# Reading a minibinder interface on a PepSY domain-containing protein

The target is a PepSY domain-containing protein from Actinomycetota.

Target sequence: MDEDHIREHAEKHGKATVAGDLKTAGSDLTPEAVDQAPEVMKAMPRELTGSEVTRVEKDGDAYVAIIEYSGDGAETKVASKWEEREGRHRIVDLRVL

Starting binder sequence: MKEEMLRIVDELVKDYPDDIDVNRFALALAGLAEAGIDTLGEAEPVLKSSKILLRYTEEYVKKKGSSETLEKLIKVLKALIKATKERIEELKAQ

Here is the predicted structure of the unmutated complex.
Amino acid sequence: MDEDHIREHAEKHGKATVAGDLKTAGSDLTPEAVDQAPEVMKAMPRELTGSEVTRVEKDGDAYVAIIEYSGDGAETKVASKWEEREGRHRIVDLRVL
Amino acid sequence: MKEEMLRIVDELVKDYPDDIDVNRFALALAGLAEAGIDTLGEAEPVLKSSKILLRYTEEYVKKKGSSETLEKLIKVLKALIKATKERIEELKAQ
């Protein structure tokens, strides 16, 4: 798992979220992250128009990708923590910044 | 079971394109469809999350009514919970 692969995957996750492709976006979430999604979604603009991965940084064996979502004239930053699970990168933690 | 779960995700989004609660159910189901239950560390979170999602779905149905797709969701979640409980018991017996 390296930073370039995490940045690319986080970019795809953000785009899927903005597009309403919940199957693709949801497939990135571990069950623990799924449980956090309602609070994160509550803090986000209701109608998303864009996303950008503004930062990726290493956190031990994991990476944290900061995804900035925009919509409704507002922006919200979400910290997504990515770990390798079952041969793929998955989000194990979400937090609104 | 994964293939059925992913078909239900597609149906939820199709049938409820503007319902934030149902979109959250679809997102949660997609995550559960990709989860494994081969170890206790995998299975216990799946059991917890699937029970939570079932509760939210049943509450939604009580307040806003059911549909064929929501009944499919309830049925598949009950099946997932049963299979996951059985797997946990197997893993504990090893």
């Amino acid at each position: 798992m390296d930073e370039d692969h995490i940045r690319e995957h986080a970019e795809k996750h953000g785009k899927a979220t903005v597009a309403g492709d919940l199957k693709t976006a949801g497939s990135d979430l571990t069950p623990e992250a799924v449980d956090q999604a309602p609070e994160v979604m509550k803090a986000m603009p209701r109608e998303l128009t864009g996303s950008e991965v503004t930062r990726v940084e290493k956190d031990g064996d994991a990476y944290v990708a900061i995804i900035e979502y925009s919509g409704d004239g507002a922006e919200t930053k979400v910290a997504s923590k990515w770990e390798e699970r079952e041969g793929r990168h998955r989000i194990v933690d979400l937090r609104v910044l | 079971m994964k293939e059925e779960m992913l078909r239900i995700v597609d149906e939820l989004v199709k049938d409820y394109p503007d319902d934030i609660d149902v979109n959250r159910f679809a997102l949660a189901l997609a995550g559960l469809a990709e989860a494994g239950i081969d170890t206790l560390g995998e299975a216990e979170p799946v059991l917890k999350s699937s029970k939570i999602l079932l509760r939210y779905t049943e509450e939604y149905v009580k307040k806003k009514g059911s549909s064929e797709t929501l009944e499919k969701l309830i049925k598949v979640l009950k099946a997932l919970i049963k299979a996951t409980k059985e797997r946990i018991e197997e893993l504990k017996a090893q």

Every structure and every verdict on binding below comes out of computation; nothing here has been measured at the bench.

## Round 1: A30I

Introduce A30I and what you get, by prediction, is a decline in binding. A30 sits on the binder's helix 2, where its small side chain lies against target K23 and G26. With isoleucine there, the model no longer settles on a placement it trusts, so there are no new contacts to read. My inference is that the bulkier side chain is too big for this spot. The starting design stays as the current lead.

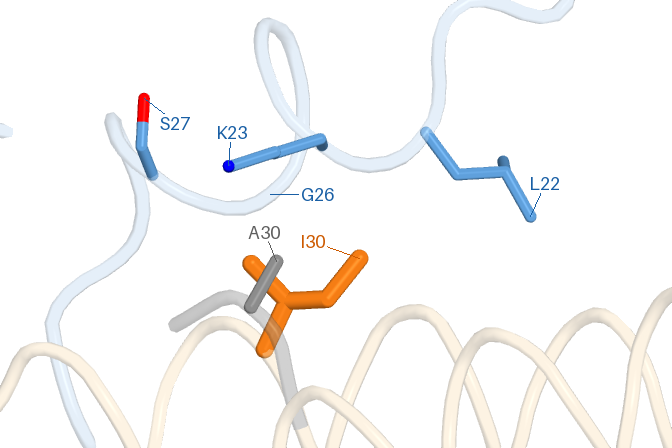
Close-up of A30I, with the old side chain in gray, the new one in orange and target residues L22, K23, G26 and S27 in blue. Only one of the repeated predictions is pictured each time, with dashes for its possible hydrogen bonds; the discussion ignores those that don't recur across predictions.

## Round 2: D10E

With D10E, the binder may well bind the target more avidly, according to the model. Position 10 is on helix 1 of the binder, and D10 forms a salt bridge with target K23. E10 keeps that salt bridge and also rests against the K23 side chain. The charge is unchanged, so the extra length of glutamate probably accounts for the added contact. D10E is carried forward in the new lead.

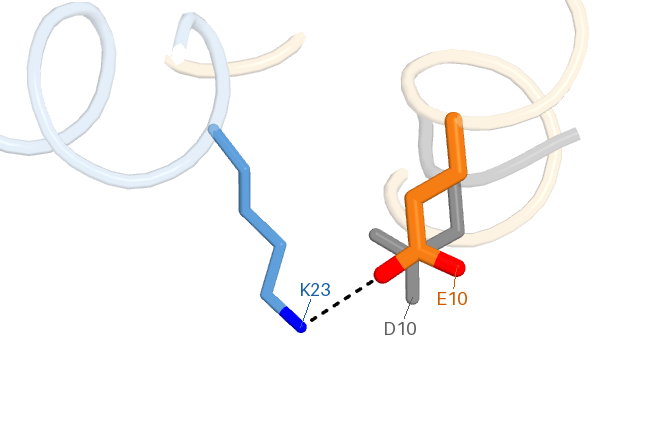
Close-up of D10E beside target K23.

## Round 3: R24Y+P45M

Once the R24Y+P45M variant is adopted, the binder is predicted to bind the target far more tightly. On helix 2, R24 lies along target P38, M41 and K42; Y24 covers A37, P38 and M41 instead. On helix 3, M45 touches the same target residues as P45 did, P31 and E32. Elsewhere, binder A26 gains contact with target L22, while binder D38 ends up near the like-charged E86 of the target.

An aromatic ring plausibly suits this mostly nonpolar patch better than a charged arginine does, but the two replacements arrive together and can't be credited separately. Both are carried forward.

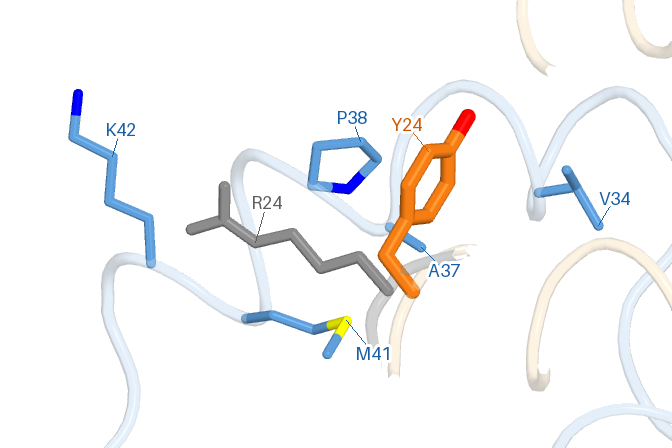
Close-up of R24Y, with target residues V34, A37, P38, M41 and K42.

## Round 4: A28V

Introduced into the binder, A28V gives a predicted affinity that is badly compromised. A28, on helix 2, sits against target V34. The variant yields no dependable pose, so the contacts can't say what goes wrong. Valine is just as nonpolar as alanine and only a little larger; crowding in this particular arrangement is possible, but that is a guess. The lead keeps A28.

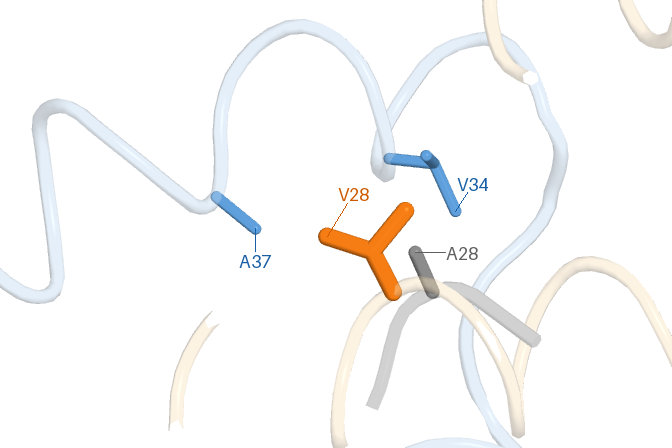
Close-up of A28V, with target residues V34 and A37.

## Round 5: A26S+L27A+A30L

According to the prediction, the A26S+L27A+A30L variant binds the target far worse than the current lead. All three positions are on helix 2. In the lead, A26 touches target L22, L27 spans target L22, A25, G26 and L29, and A30 lies against K23 and G26. None of the new side chains can be placed with confidence.

L27A strips nonpolar bulk from the broadest of these contacts, which may matter, though nothing here isolates it. The lead is unchanged.

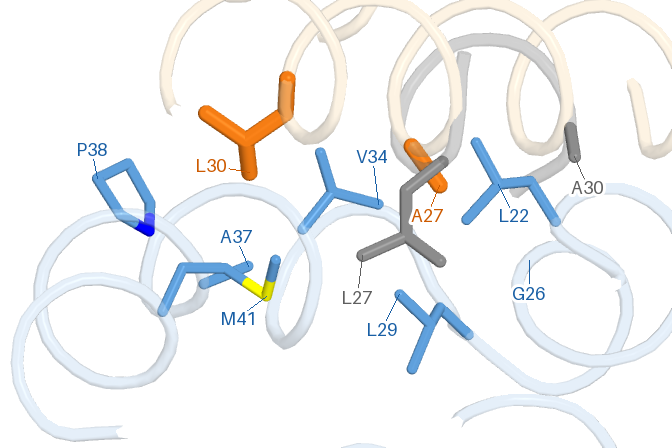
Close-up of L27A and A30L, with target residues L22, G26, L29, V34, A37, P38 and M41.

## Round 6: A28V+K48R

Introduce A28V+K48R and what you get is a large predicted decline in binding. A28 still faces target V34, and K48, on helix 3, makes only marginal contact with target D35. Again the model offers no reliable pose. A28V alone fares just as badly in round 4, so this result fits that one, and it says little about K48R. The lead stands.

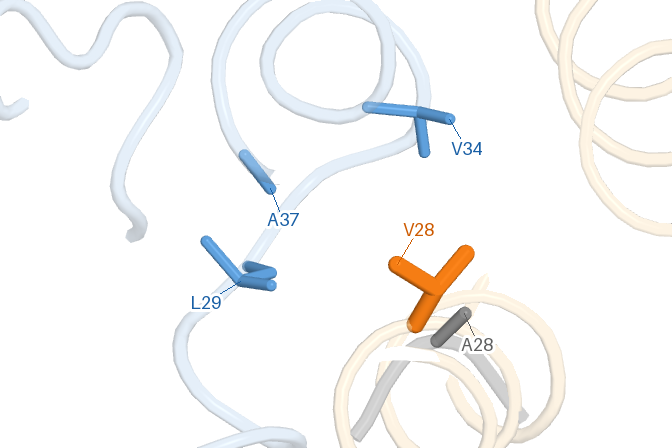
Close-up of A28V in the double variant, with target residues L29, V34 and A37.

## Round 7: V9M+E10D+V46I

With V9M+E10D+V46I, the binder may well bind the target far less avidly, the model suggests. M9 still rests against target K23, as V9 does, and I46 stays at the fringe of P31, as V46 does. D10, however, has no lasting contact, so the salt bridge to K23 is gone. Binder L6 also leaves K23, and V13 and A26 both leave L22; Y24 gains V34.

The lost charge pairing is a likely contributor, but D10 did hold K23 in the starting design, so the shorter side chain can't be the whole story. The lead keeps E10.

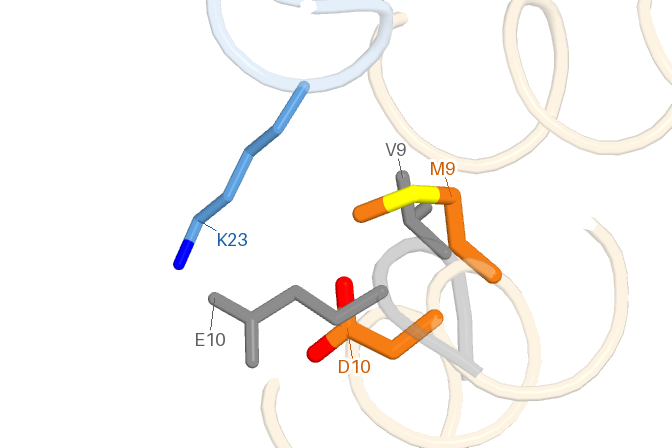
Close-up of V9M and E10D beside target K23.

## Round 8: L6H+E10Y+A35L

Once the L6H+E10Y+A35L variant is adopted, the binder is predicted to bind the target much more loosely. L6 and E10, both on helix 1, work on target K23, one by nonpolar contact and the other with a salt bridge as well. A35, in the loop after helix 2, sits against target P31. No trustworthy pose comes back for the variant. E10Y removes the negative charge that pairs with K23, a plausible cost, but the three effects can't be untangled. The lead is kept.

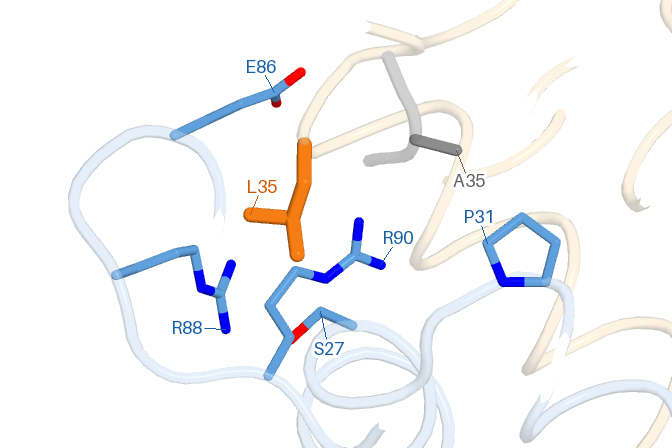
Close-up of A35L, the variant laid onto the earlier design's pose, with target residues S27, P31, E86, R88 and R90.

## Round 9: Y24F+A28G+E42L

Introduced into the binder, Y24F+A28G+E42L gives a predicted affinity that is severely compromised. F24 keeps the tyrosine's contacts with target A37, P38 and M41. G28 has only a marginal touch on V34, where A28 had a proper one. L42, on helix 3, removes a negative charge that sat near target E86, yet finds no steady partner of its own. Binder L27 also loses L22, and L32 loses P31.

The thinner nonpolar contact at position 28 may be part of it, but no single replacement can be blamed. The lead carries on as before.

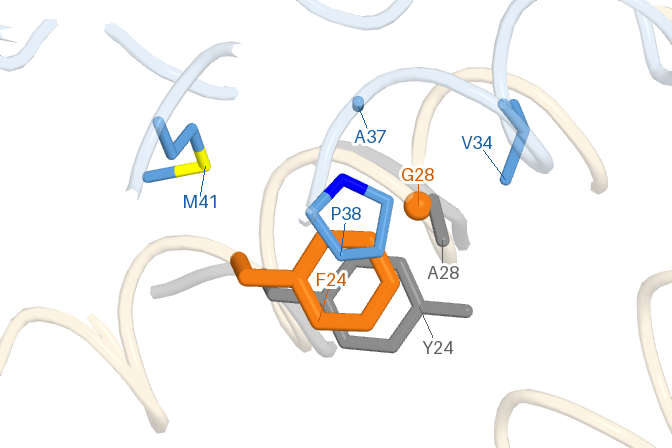
Close-up of Y24F and A28G, with target residues V34, A37, P38 and M41.

## Round 10: K48R

According to the prediction, the K48R variant binds the target about as well as the current lead. R48 turns K48's marginal contact with target D35 into a salt bridge, and the backbone of binder G36 gains an H-bond to E86. D38 also moves away from E86. These look like gains, yet the ranking hardly moves, and the contacts don't explain why. K48 remains in the lead.

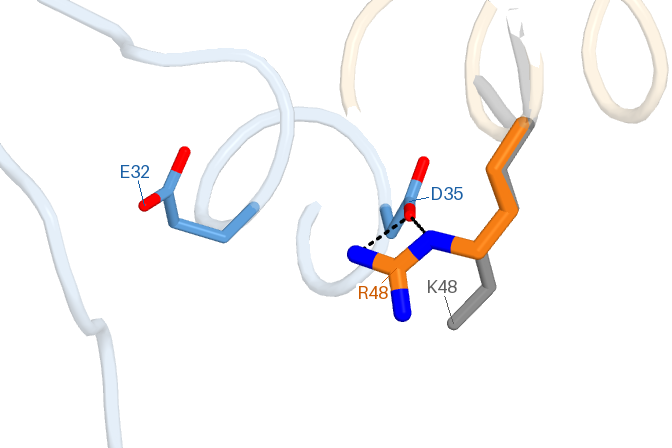
Close-up of K48R, with target residues E32 and D35.

## Round 11: D18N+N23Q

Introduce D18N+N23Q and what you get is essentially no predicted shift in binding. Position 18 is in the loop before helix 2 and has no steady target contact with either residue. Q23, on helix 2, rests against target L22 just as N23 does. Y24 loses its contact with A37. Both replacements are mild, and Q23 stays polar and uncharged like N23, which fits the flat result. Neither is carried forward.

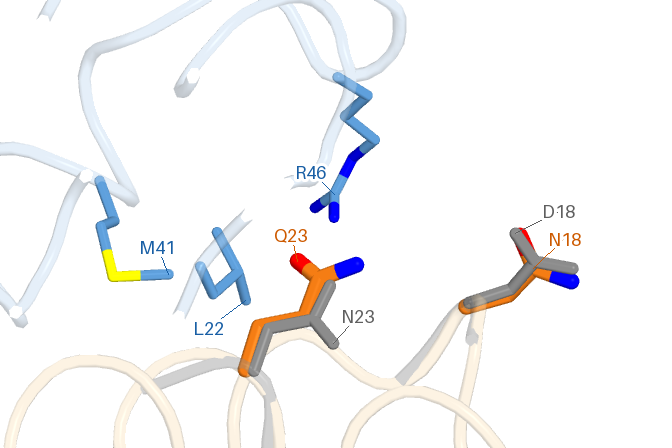
Close-up of N23Q and D18N, with target residues L22, M41 and R46.

## Round 12: D18N

With D18N, the binder may well bind the target much as before, on the model's reckoning. N18 grazes target R46, and binder Y56 gains contact with P38. Since D18 has no steady contact in this lead, there is probably little to lose by neutralizing it. The lead keeps D18.

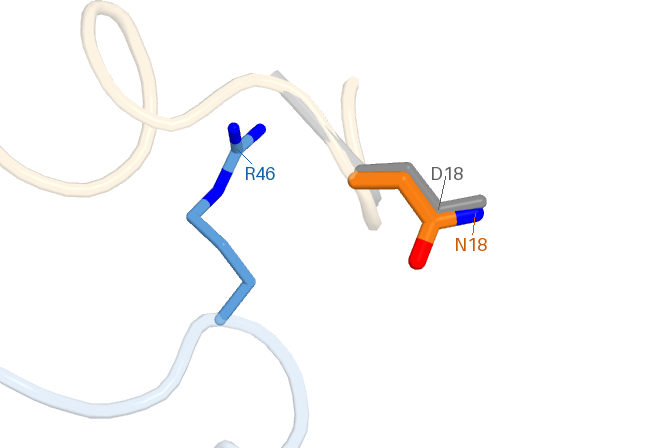
Close-up of D18N beside target R46.

## Round 13: E34V+E42H+S49Y

Once the E34V+E42H+S49Y variant is adopted, the binder is predicted to bind the target far more loosely. E34, on helix 2, lies against target S27, and its backbone H-bonds to R90. E42 sits near the like-charged E86. S49, on helix 3, contacts P31, H-bonds through its side chain to the P31 backbone, and also H-bonds with D35.

The variant's pose is too uncertain to interpret. Tyrosine is much larger than serine and may not fit at 49, but the replacements aren't separated. The lead is retained.

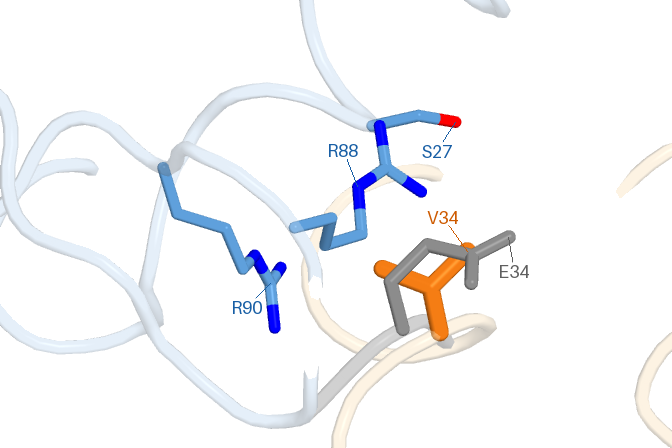
Close-up of E34V, with target residues S27, R88 and R90.

## Round 14: V9K+E42Q+S49A

Introduced into the binder, V9K+E42Q+S49A gives a predicted affinity that is heavily compromised. V9 rests against target K23, E42 is near E86, and S49 has the P31 and D35 contacts just described. The model can't place the new side chains reliably. Alanine has no hydroxyl, so S49's side-chain H-bonds can't form, a plausible loss but not an isolated one. The lead does not change.

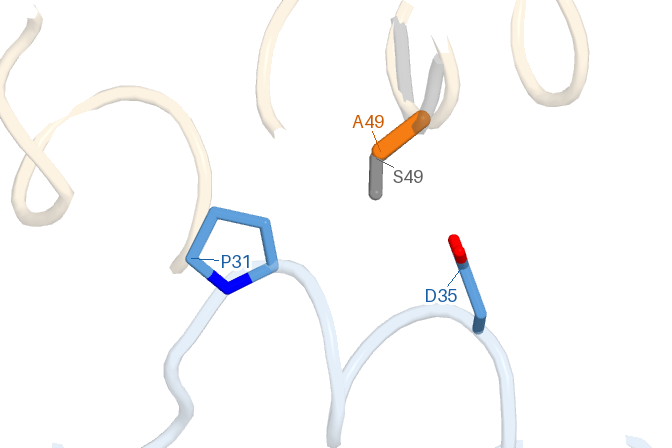
Close-up of S49A, the variant laid onto the earlier design's pose, with target residues P31 and D35.

## Round 15: I20V+N23Q+A28V

According to the prediction, the I20V+N23Q+A28V variant binds the target better than the current lead. All three positions are on helix 2, and the whole pose shifts. V20 touches target M41 and K42, where I20 touched only M41. Q23 trades L22 for a marginal contact with M41, and V28 sits against V34 as A28 did. Y24 gains contact with V34 and a side-chain H-bond to its backbone, and A30 gains L22. In exchange, V9 and E10 both let go of K23.

A28V fails in the earlier pose, so the shift may be what accommodates it. The trio can't be divided further, and all three are carried forward.

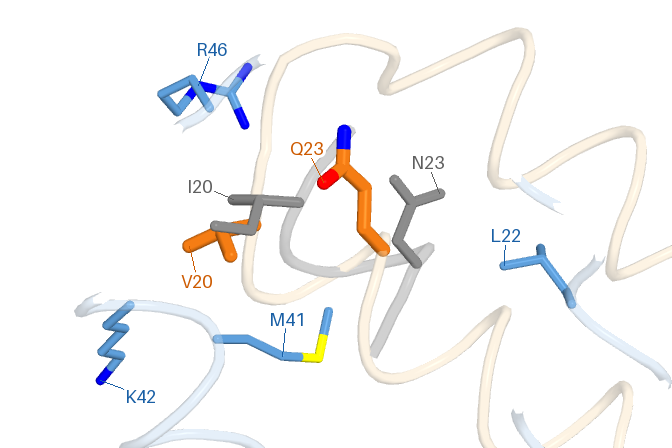
Close-up of I20V and N23Q, with target residues L22, M41, K42 and R46.

## Round 16: V20H

Introduce V20H and what you get is a steep predicted decline in binding. H20 keeps M41 but loses K42, and the pose shifts again. V9 and E10 recover K23, and V13 reaches L22, while Y24 loses V34 altogether, H-bond included, and A30 loses L22. Histidine is more polar than valine and probably suits the spot beside M41 less well. The lead keeps V20.

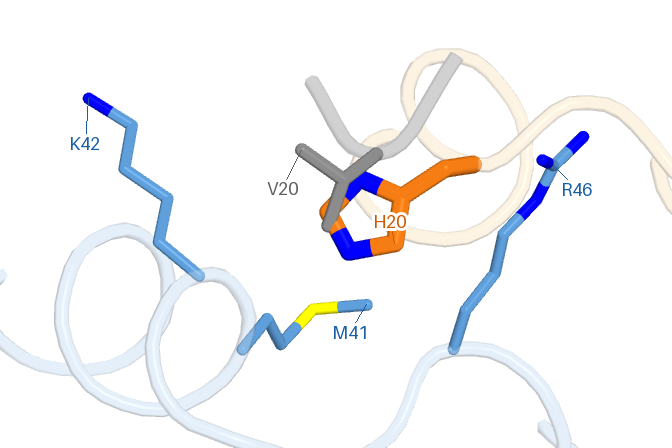
Close-up of V20H, with target residues M41, K42 and R46.

## Round 17: Q23N+S49H

With Q23N+S49H, the binder may well bind the target far less avidly, the model indicates. In this lead both positions are peripheral: Q23 brushes M41, and S49 brushes T30, P31 and V34. The variant has no pose worth reading. Histidine's bulk at 49 is one possible problem, but these slight contacts don't explain so large a drop. The lead is untouched.

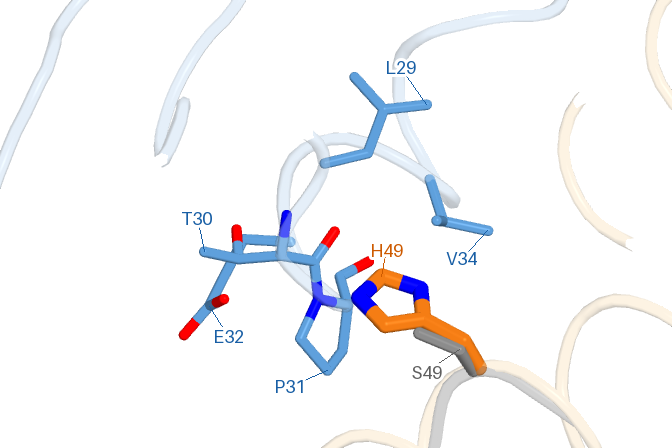
Close-up of S49H, the variant laid onto the earlier design's pose, with target residues L29, T30, P31, E32 and V34.

## Round 18: L6Q+L27F+G31L

Once the L6Q+L27F+G31L variant is adopted, the binder is predicted to bind the target far more loosely. L6 lies against K23, L27 fills the stretch along L22, A25, G26 and L29, and G31 skims L22, K23, G26 and S27. The model commits to no pose. Leucine at 31 adds bulk where the binder has no side chain at all, so a clash is plausible, though unproven. The lead holds.

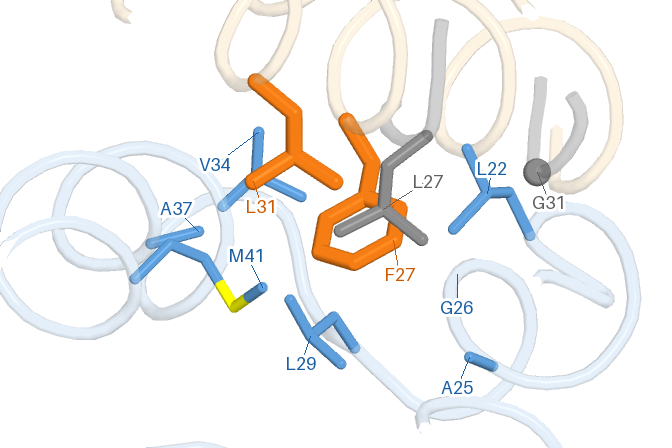
Close-up of L27F and G31L, with target residues L22, A25, G26, L29, V34, A37 and M41.

## Round 19: A26K+A30V+G41S

Introduced into the binder, A26K+A30V+G41S gives a predicted affinity that is strongly compromised. A26 grazes target L22, A30 sits against L22 and K23, and G41, on helix 3, grazes E86. No confident placement emerges for the replacements. A26K puts a charge beside nonpolar L22, a poor match on paper, but the blame can't be assigned. The lead stays put.

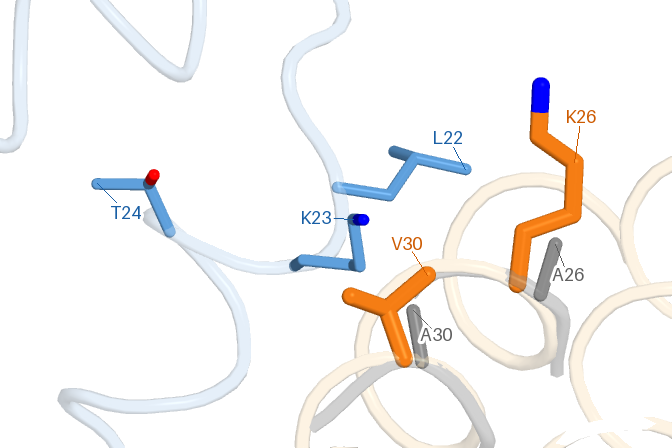
Close-up of A30V and A26K, the variant laid onto the earlier design's pose, with target residues L22, K23 and T24.

## The best design

The overall best is the round 15 design, which carries D10E, I20V, N23Q, R24Y, A28V and P45M, and is predicted to bind far better than the start.

Final binder sequence: MKEEMLRIVEELVKDYPDDVDVQYFALVLAGLAEAGIDTLGEAEMVLKSSKILLRYTEEYVKKKGSSETLEKLIKVLKALIKATKERIEELKAQ

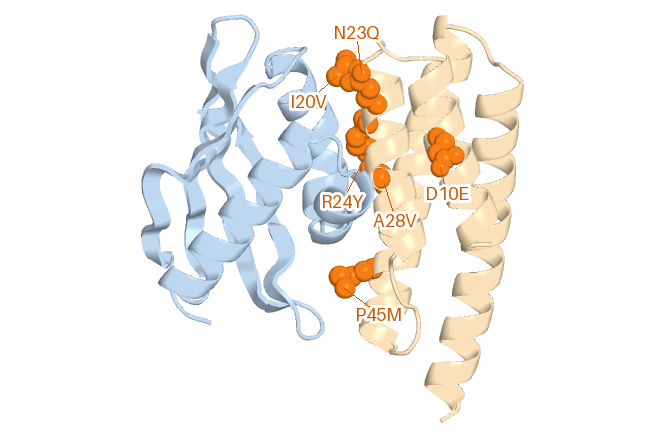
The whole final complex, with the target in pale blue, the binder in pale orange and the side chains that differ from the start as orange spheres.

## What this target wants from a binder

The predictions favor a mostly nonpolar helix 2. Y24 is its centerpiece, covering V34, A37, P38 and M41 and H-bonding to the V34 backbone. An aromatic looks right there, though R24Y was only tested alongside P45M. L27 fills the groove along L22, A25, G26 and L29; both variants that replace it do badly, always in company. Position 20 favors a nonpolar side chain against M41, and histidine there is clearly disfavored on its own.

Keep A30 small: isoleucine loses alone, and leucine and valine lose in combinations. Position 28 depends on context, since valine fails in the earlier pose but is accepted with I20V and N23Q.

On helix 3, M45, K48 and I52 gather around P31, while R55 pairs with D35 and Y56 reaches D35 and P38. Leave S49 alone; every variant replacing it ranks far worse, though never in isolation. K48R is neutral by itself.

Acidic residues suit the basic spots. E10 helps at K23 in the early pose, but that contact is absent from the final one. D18 now forms a salt bridge with R46, so its earlier indifference to D18N may no longer hold.

What to avoid, then, is extra bulk at A30 and polar replacements at position 20; added bulk at G31 and charge at A26 are reasonable suspicions rather than settled lessons.